A leucine on one of the target's helices lay at the centre of this site on tRNA (cytidine(34)-2'-O)-methyltransferase, in a hydrophobic patch bordered by acidic side chains. The binder was a helical miniprotein of 74 residues. All structures and all changes in binding described here came from computation, not experiment.

Target sequence: MNNQTSLHLPFNVVLVEPEIPPNTGSIARLCGATETVLHLVRPLGFSTDDKHLKRAGLDYWHFVDIRYWDSLDQFLAEQAETRLFFFTTKVAASYTEASFHPGDFLIFGKETKGLPKEILQLYHERCYTLPMPNPNIRSLNLAMTAGIVLYEALRQNSK

Starting binder: SSSSDEEEAKDIDNMLYSLLGRLGKNWIERAKKAGSGKKPIRQLKALYKLAKERGASKKVENLYNEVLAELEAV

Computed backbone of the complex, before any changes:
């Protein structure tokens, strides 16, 4: 498993205002399995109390290192000096062109609208896409996107 | 297309200004709570470096200097 280098710095997956519980649940399982820190930036489109988590089938939620942020502004202010990578359909550069290092933050937008335009403008040089050569398919499921990008980052850092 | 490019550049600059203003307030609040502006100053400079690479205007630079002065005064 390529997590041998994570003894020092785990990767970070960041979901900005996620809306759909099954997507977040799948990503939480992904992060748990890979010892990746999951960051949830509010508002969330669902409740994280025990009752709602059980209804969504997320019994393992409490075993994942989950960090909550009150807003995207709070997150960006606190993480201004870290390596941030943003995944969006709005750019041409493929995620495979990014060079990922341990501790990096992999940031994904909400299902319906993606990431705010101002963020993509400021962080223009850190925005990447997953190529979709079929023009009739405009986006991929959030959980699939997060999994693909995280495992590329893990692959680049495996020995 | 020239006037369209100027409108887009102005829109981008307004977005940078708004973002810097909101994060600046956050940094000032954190600096006052902690009694030190050292970390917020590094964070402000890191963000402003990105804004400069995007062609931030004098308006954005003036806001940056205002936030920096507030943080230095903590």

The central leucine, target Leu122, was covered by binder Leu16 and Leu19 from helix 1 and by Leu47 and Leu50 from helix 2. Around them, basic binder residues paired with target Asp73, Glu78, Glu81 and Glu118. Each variant was made from, and compared with, the working design, meaning the best sequence up to that point.

## Variant 1: R42A

Binder Arg42, on helix 2, formed a salt bridge with target Glu81. With the mutation R42A, the design ranked far lower and could not be placed reliably on the target. Alanine has neither charge nor reach, which suggested that the ion pair helped to position this helix.

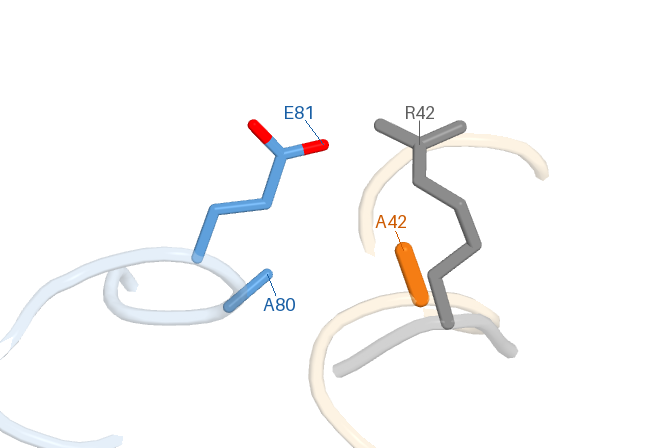
R42A beside target Ala80 and Glu81, with the old side chain in gray, the new one in orange and target residues in blue. Dashes in these pictures mark polar contacts in a single prediction; the description keeps to bonds found in a majority of the models.

## Variant 2: R22N

R22N replaced a helix 1 arginine that rested against target Asp73 and formed salt bridges with Asp73 and Glu118. The variant ranked far lower, and its binding mode was uncertain. A short, neutral asparagine probably could not span the gap between these carboxylates.

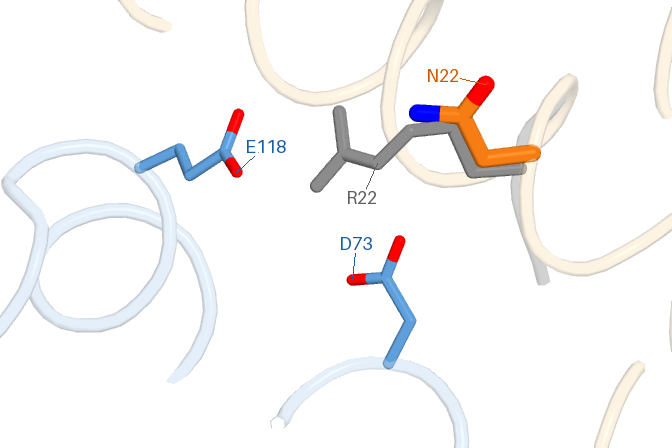
R22N, laid onto the earlier design's pose, with target Asp73 and Glu118.

## Variant 3: R54E

On helix 2, Arg54 hydrogen-bonded to the backbone and side chain of target Gln121 and lay against Gln121, Leu122 and His124. The charge reversal R54E ranked far below the working design.

Glutamate hydrogen-bonded to Gln121 and His124 but gave up the backbone bond and the Leu122 contact. On helix 1, Leu23 gained target Ala77, while Met15 lost target Lys117 and Leu19 lost Leu122. Removing the backbone anchor may have shifted the whole binder.

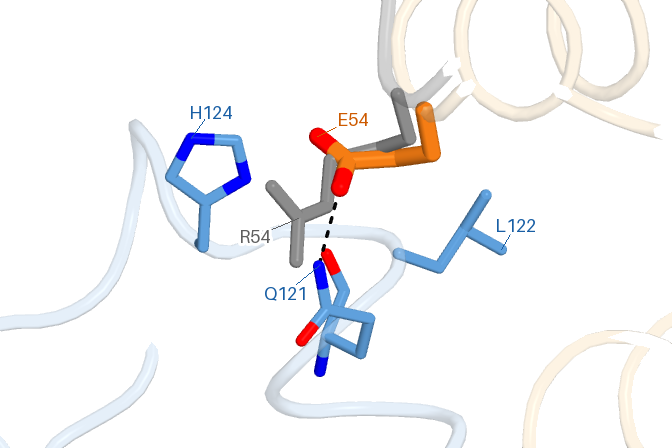
R54E with target Gln121, Leu122 and His124.

## Variant 4: L23V

L23V shortened a helix 1 leucine that touched target Asp73. It ranked much lower and yielded no dependable model of the complex. Valine branches close to the backbone, and may have suited both the helix and the available space less well.

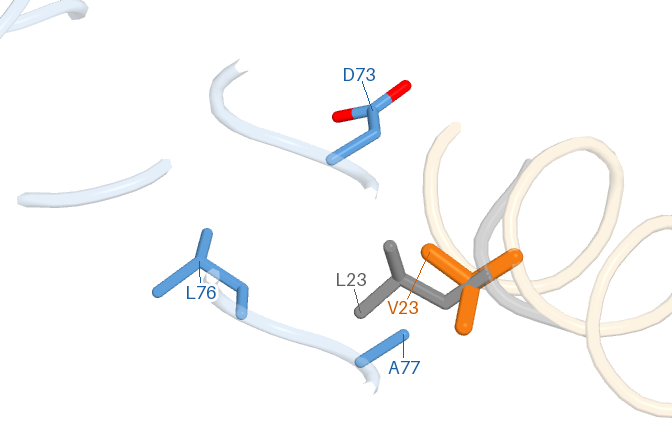
L23V, superposed on the earlier design's pose, with target Asp73, Leu76 and Ala77.

## Variant 5: L23M

The same leucine beside target Asp73 became a flexible, unbranched methionine in L23M. This variant also ranked far lower, with no well-defined placement. Methionine is nonpolar and favors helices, so leucine's particular shape seemed to matter, although its modest contact did not explain so large a drop.

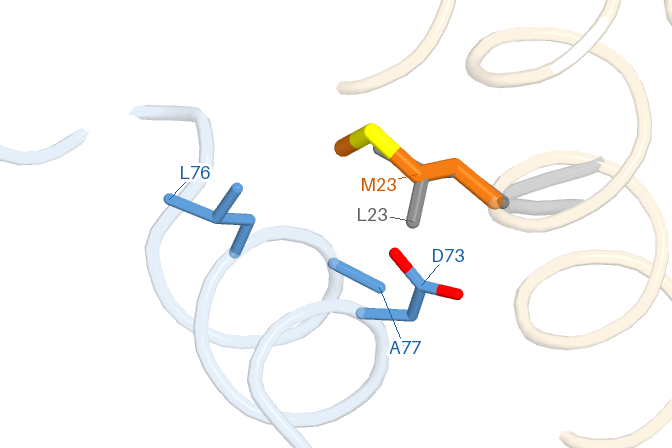
L23M near target Asp73, Leu76 and Ala77.

## Variant 6: R42H

R42H put histidine in place of the binder arginine paired with target Glu81. The result ranked far lower, and the binder's position was unresolved. Histidine is shorter and mostly uncharged at neutral pH, so, like alanine, it probably could not sustain the salt bridge.

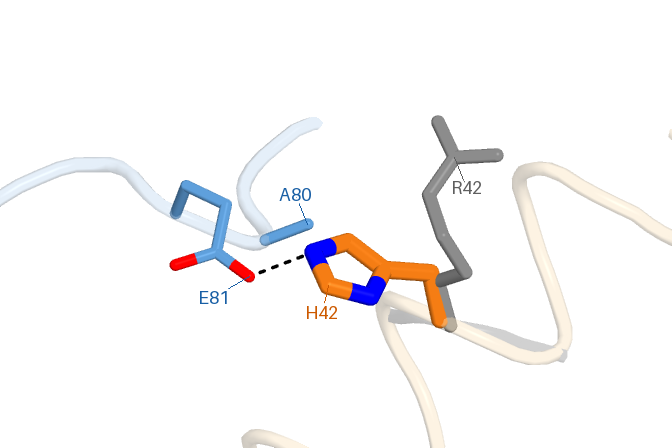
R42H with target Ala80 and Glu81.

## Variant 7: L50R

Leu50, on helix 2, lay against target Leu122 and Tyr123. Changing it to arginine, L50R, gave a variant that ranked higher and became the working design.

Arg50 kept those contacts and added a salt bridge with target Glu125. Its aliphatic stem apparently stood in for leucine while its charged tip reached the acidic loop. That gain seemed to outweigh the like charges now close together: Arg50 near target Arg126, and binder Glu53 near Glu125.

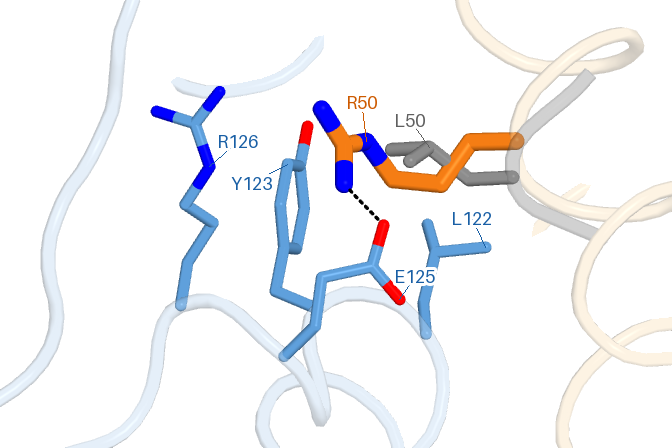
L50R with target Leu122, Tyr123, Glu125 and Arg126.

## Variant 8: L16Y

L16Y introduced an aromatic ring on helix 1, where leucine met target Leu122. It ranked far below the working design, and no trustworthy arrangement of the complex emerged. Tyrosine may have been too bulky and rigid for this central contact.

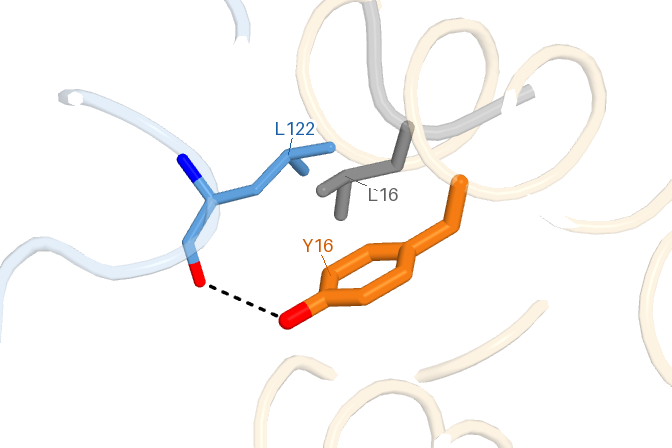
L16Y beside target Leu122.

## Variant 9: R50M

Binder Arg50, which covered target Leu122 and Tyr123 and paired with Glu125, was replaced in R50M. The variant ranked far lower, so arginine was retained. Methionine touched only Tyr123. Although the like-charge pairings disappeared, this relief evidently did not make up for losing the salt bridge and the Leu122 contact.

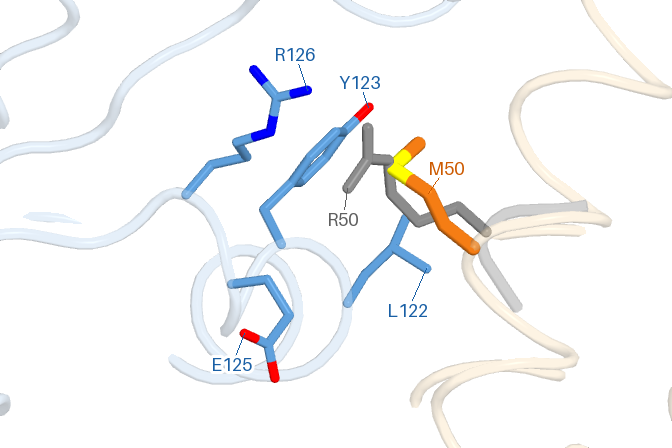
R50M with target Leu122, Tyr123, Glu125 and Arg126.

## Variant 10: L47I

Leu47, on helix 2, contacted target Leu122, and L47I exchanged it for its isomer. This mutation ranked higher and was carried forward together with L50R.

Ile47 still met Leu122 and also reached target Ala80, while binder Ala46 lost contact with target Glu81. Moving the branch point probably let the side chain fit more snugly between the two target segments without adding volume.

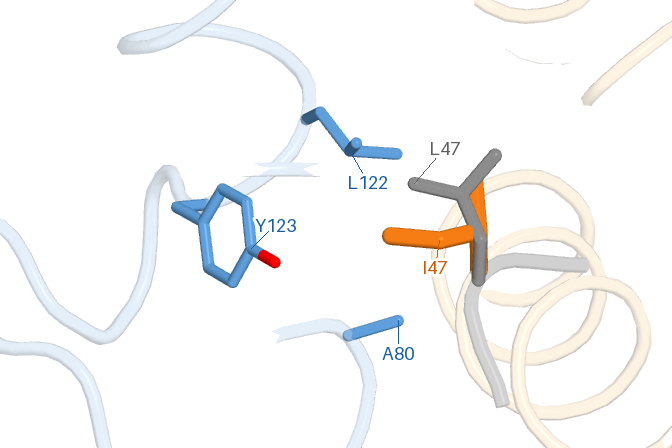
L47I among target Ala80, Leu122 and Tyr123.

## Variant 11: L16F

In L16F, phenylalanine replaced the helix 1 leucine resting on target Leu122. The design ranked far lower and lacked a reliable docked position. Because tyrosine had behaved similarly, the ring itself was a likelier cause than tyrosine's hydroxyl group.

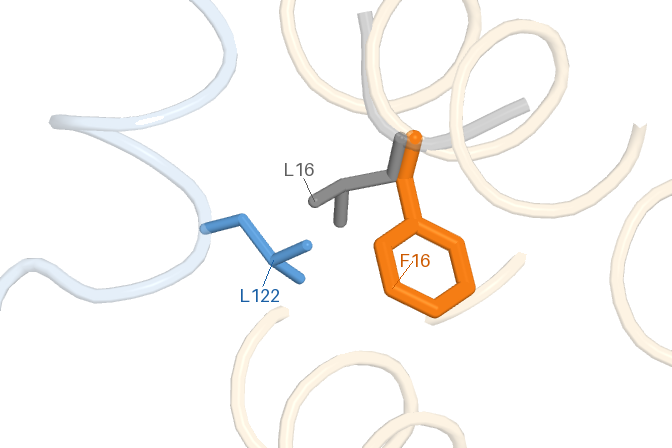
L16F beside target Leu122.

## Variant 12: D11E

D11E lengthened an acidic helix 1 residue that had no consistent contact with the target. The ranking was essentially unchanged, and the mutation was not kept. Glutamate found no lasting partner either, so the interface was presumably indifferent to the extra methylene.

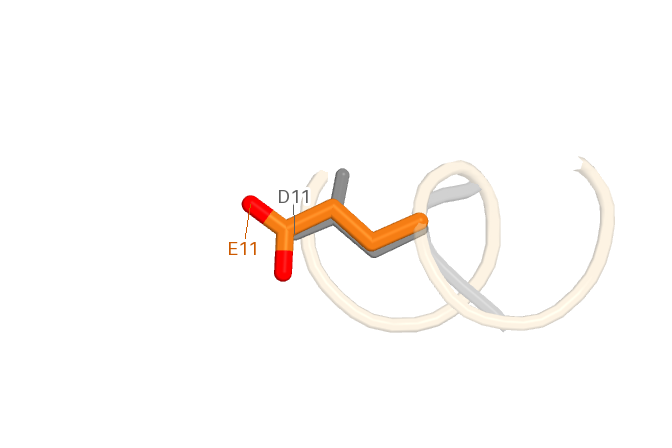
D11E, with no target residue near enough to be drawn.

## Variant 13: R54D

R54D placed aspartate where binder Arg54 hydrogen-bonded to target Gln121, including its backbone, and leaned on Gln121 and His124. It ranked far lower.

Aspartate formed hydrogen bonds with Gln121 and His124 but lost the packing and the backbone bond. Binder Met15 and Leu19 parted from target Lys117 and Leu122, respectively, and binder Arg22 lost its salt bridge with Glu118. As with glutamate, a carboxylate could not donate a hydrogen bond to a backbone carbonyl, and its charge probably suited this acidic site poorly.

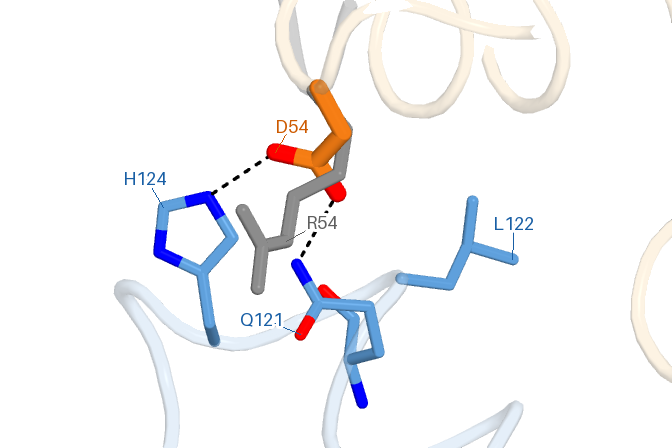
R54D with target Gln121, Leu122 and His124.

## Variant 14: V67I

Val67, on binder helix 3, made no persistent contact with the target. V67I ranked about level with the working design, which kept valine. Isoleucine likewise stayed out of the interface, the likely reason that it made little difference.

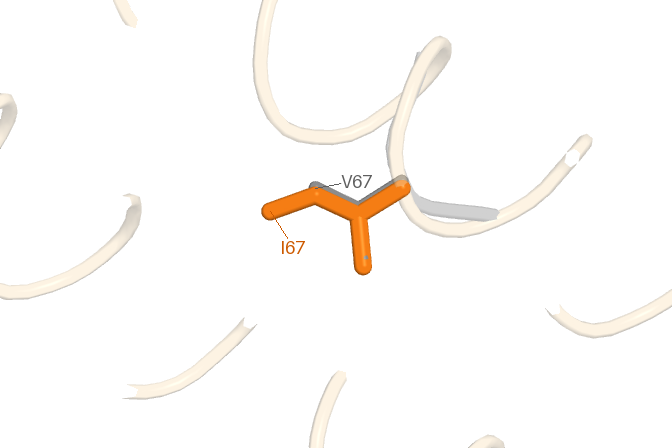
V67I, with no target residue close enough to show.

## Variant 15: L19V

L19V trimmed a helix 1 leucine that by then touched target Glu118, Ile119 and Leu122. The variant ranked about the same and was not adopted. Valine kept Glu118 and Ile119 but no longer reached Leu122, while binder Leu23 picked up target Leu76. The new contact may have offset the loss, particularly as other binder residues still covered Leu122.

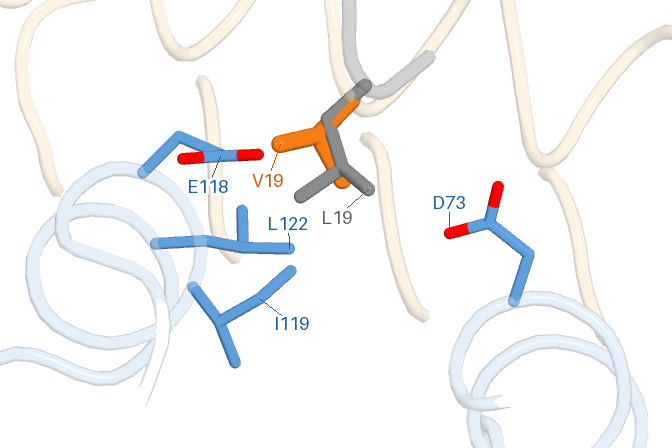
L19V with target Asp73, Glu118, Ile119 and Leu122.

## Variant 16: R22Q

Binder Arg22, the link between target Asp73 and Glu118, became glutamine in R22Q. The ranking fell far below that of the working design. Glutamine only grazed Asp73 and formed no salt bridge, suggesting that a neutral amide was inadequate even with more reach than asparagine.

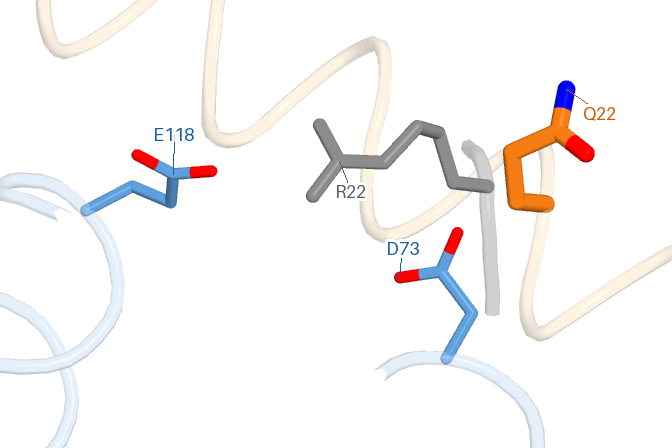
R22Q with target Asp73 and Glu118.

## Variant 17: R22H

R22H substituted histidine for the same arginine between target Asp73 and Glu118. It too ranked far lower, and the model did not settle on a credible complex. Together with the amide variants, this pointed to a need for a long, positively charged side chain.

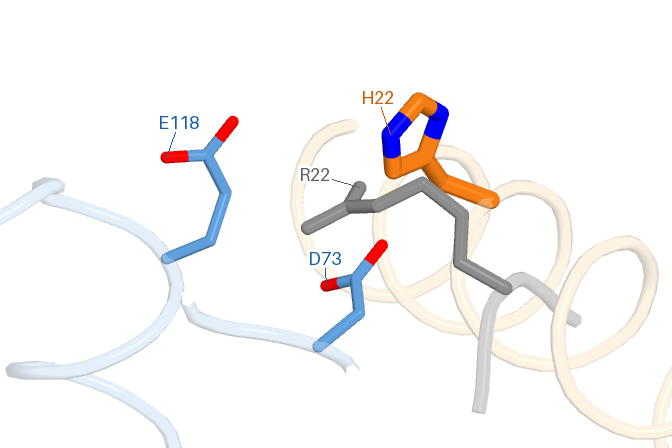
R22H with target Asp73 and Glu118.

## Variant 18: L23W

In the working design, binder Leu23 touched target Asp73 and Ala77. L23W, which enlarged it to tryptophan, ranked lower, though the drop was less severe than those seen with valine and methionine.

Tryptophan hydrogen-bonded to Asp73 and spread across target Asp73, Leu76, Ala77, Ile119 and Leu122. These broader contacts did not explain the result. Accommodating the large ring may have carried a cost, and leucine was retained.

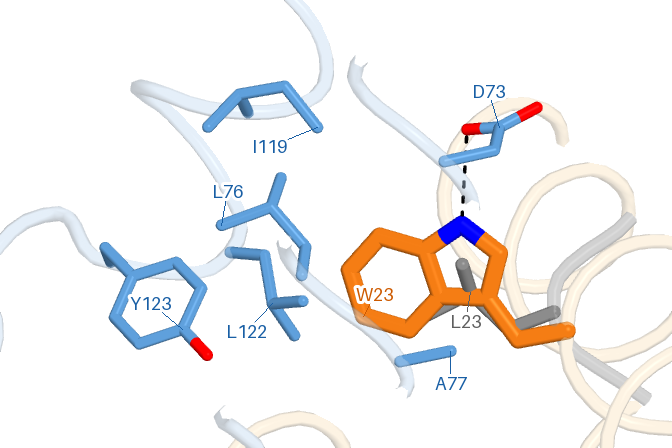
L23W among target Asp73, Leu76, Ala77, Ile119, Leu122 and Tyr123.

## The final design

The best design overall carried L50R and L47I. It ranked far higher than the starting binder, and its interface was predicted with confidence.

Final binder: SSSSDEEEAKDIDNMLYSLLGRLGKNWIERAKKAGSGKKPIRQLKAIYKRAKERGASKKVENLYNEVLAELEAV

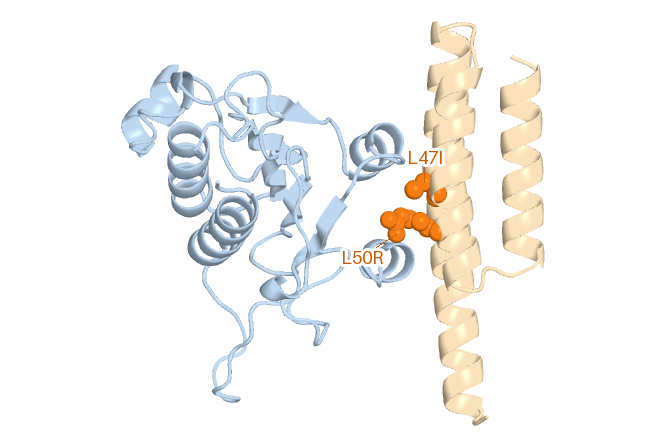
The final complex, with the target in pale blue, the binder in pale orange and the side chains changed by L47I and L50R as orange spheres.

## What the predictions favored

At the centre, the predictions favored branched aliphatic side chains around target Leu122. Binder position 16 preferred leucine to an aromatic ring, and position 47 preferred isoleucine, which also reached target Ala80. Position 19 accepted leucine or valine, whereas leucine outranked every alternative tried at position 23.

At the rim, they favored arginine: at binder position 22 for target Asp73 and Glu118, at 42 for Glu81, at 50 for Glu125 and the adjacent hydrophobic patch, and at 54 for the Gln121 backbone. Binder Ile12, Met15, Asn26, Trp27, Arg30 and Gln43 also lined the modelled interface but were not varied, and conservative mutations outside it, at 11 and 67, had little effect.

For predicted binding, the changes to avoid were shorter, neutral or acidic replacements for those arginines, aromatic rings at position 16, and reshaping the side chain at position 23, even when the replacement touched more of the target.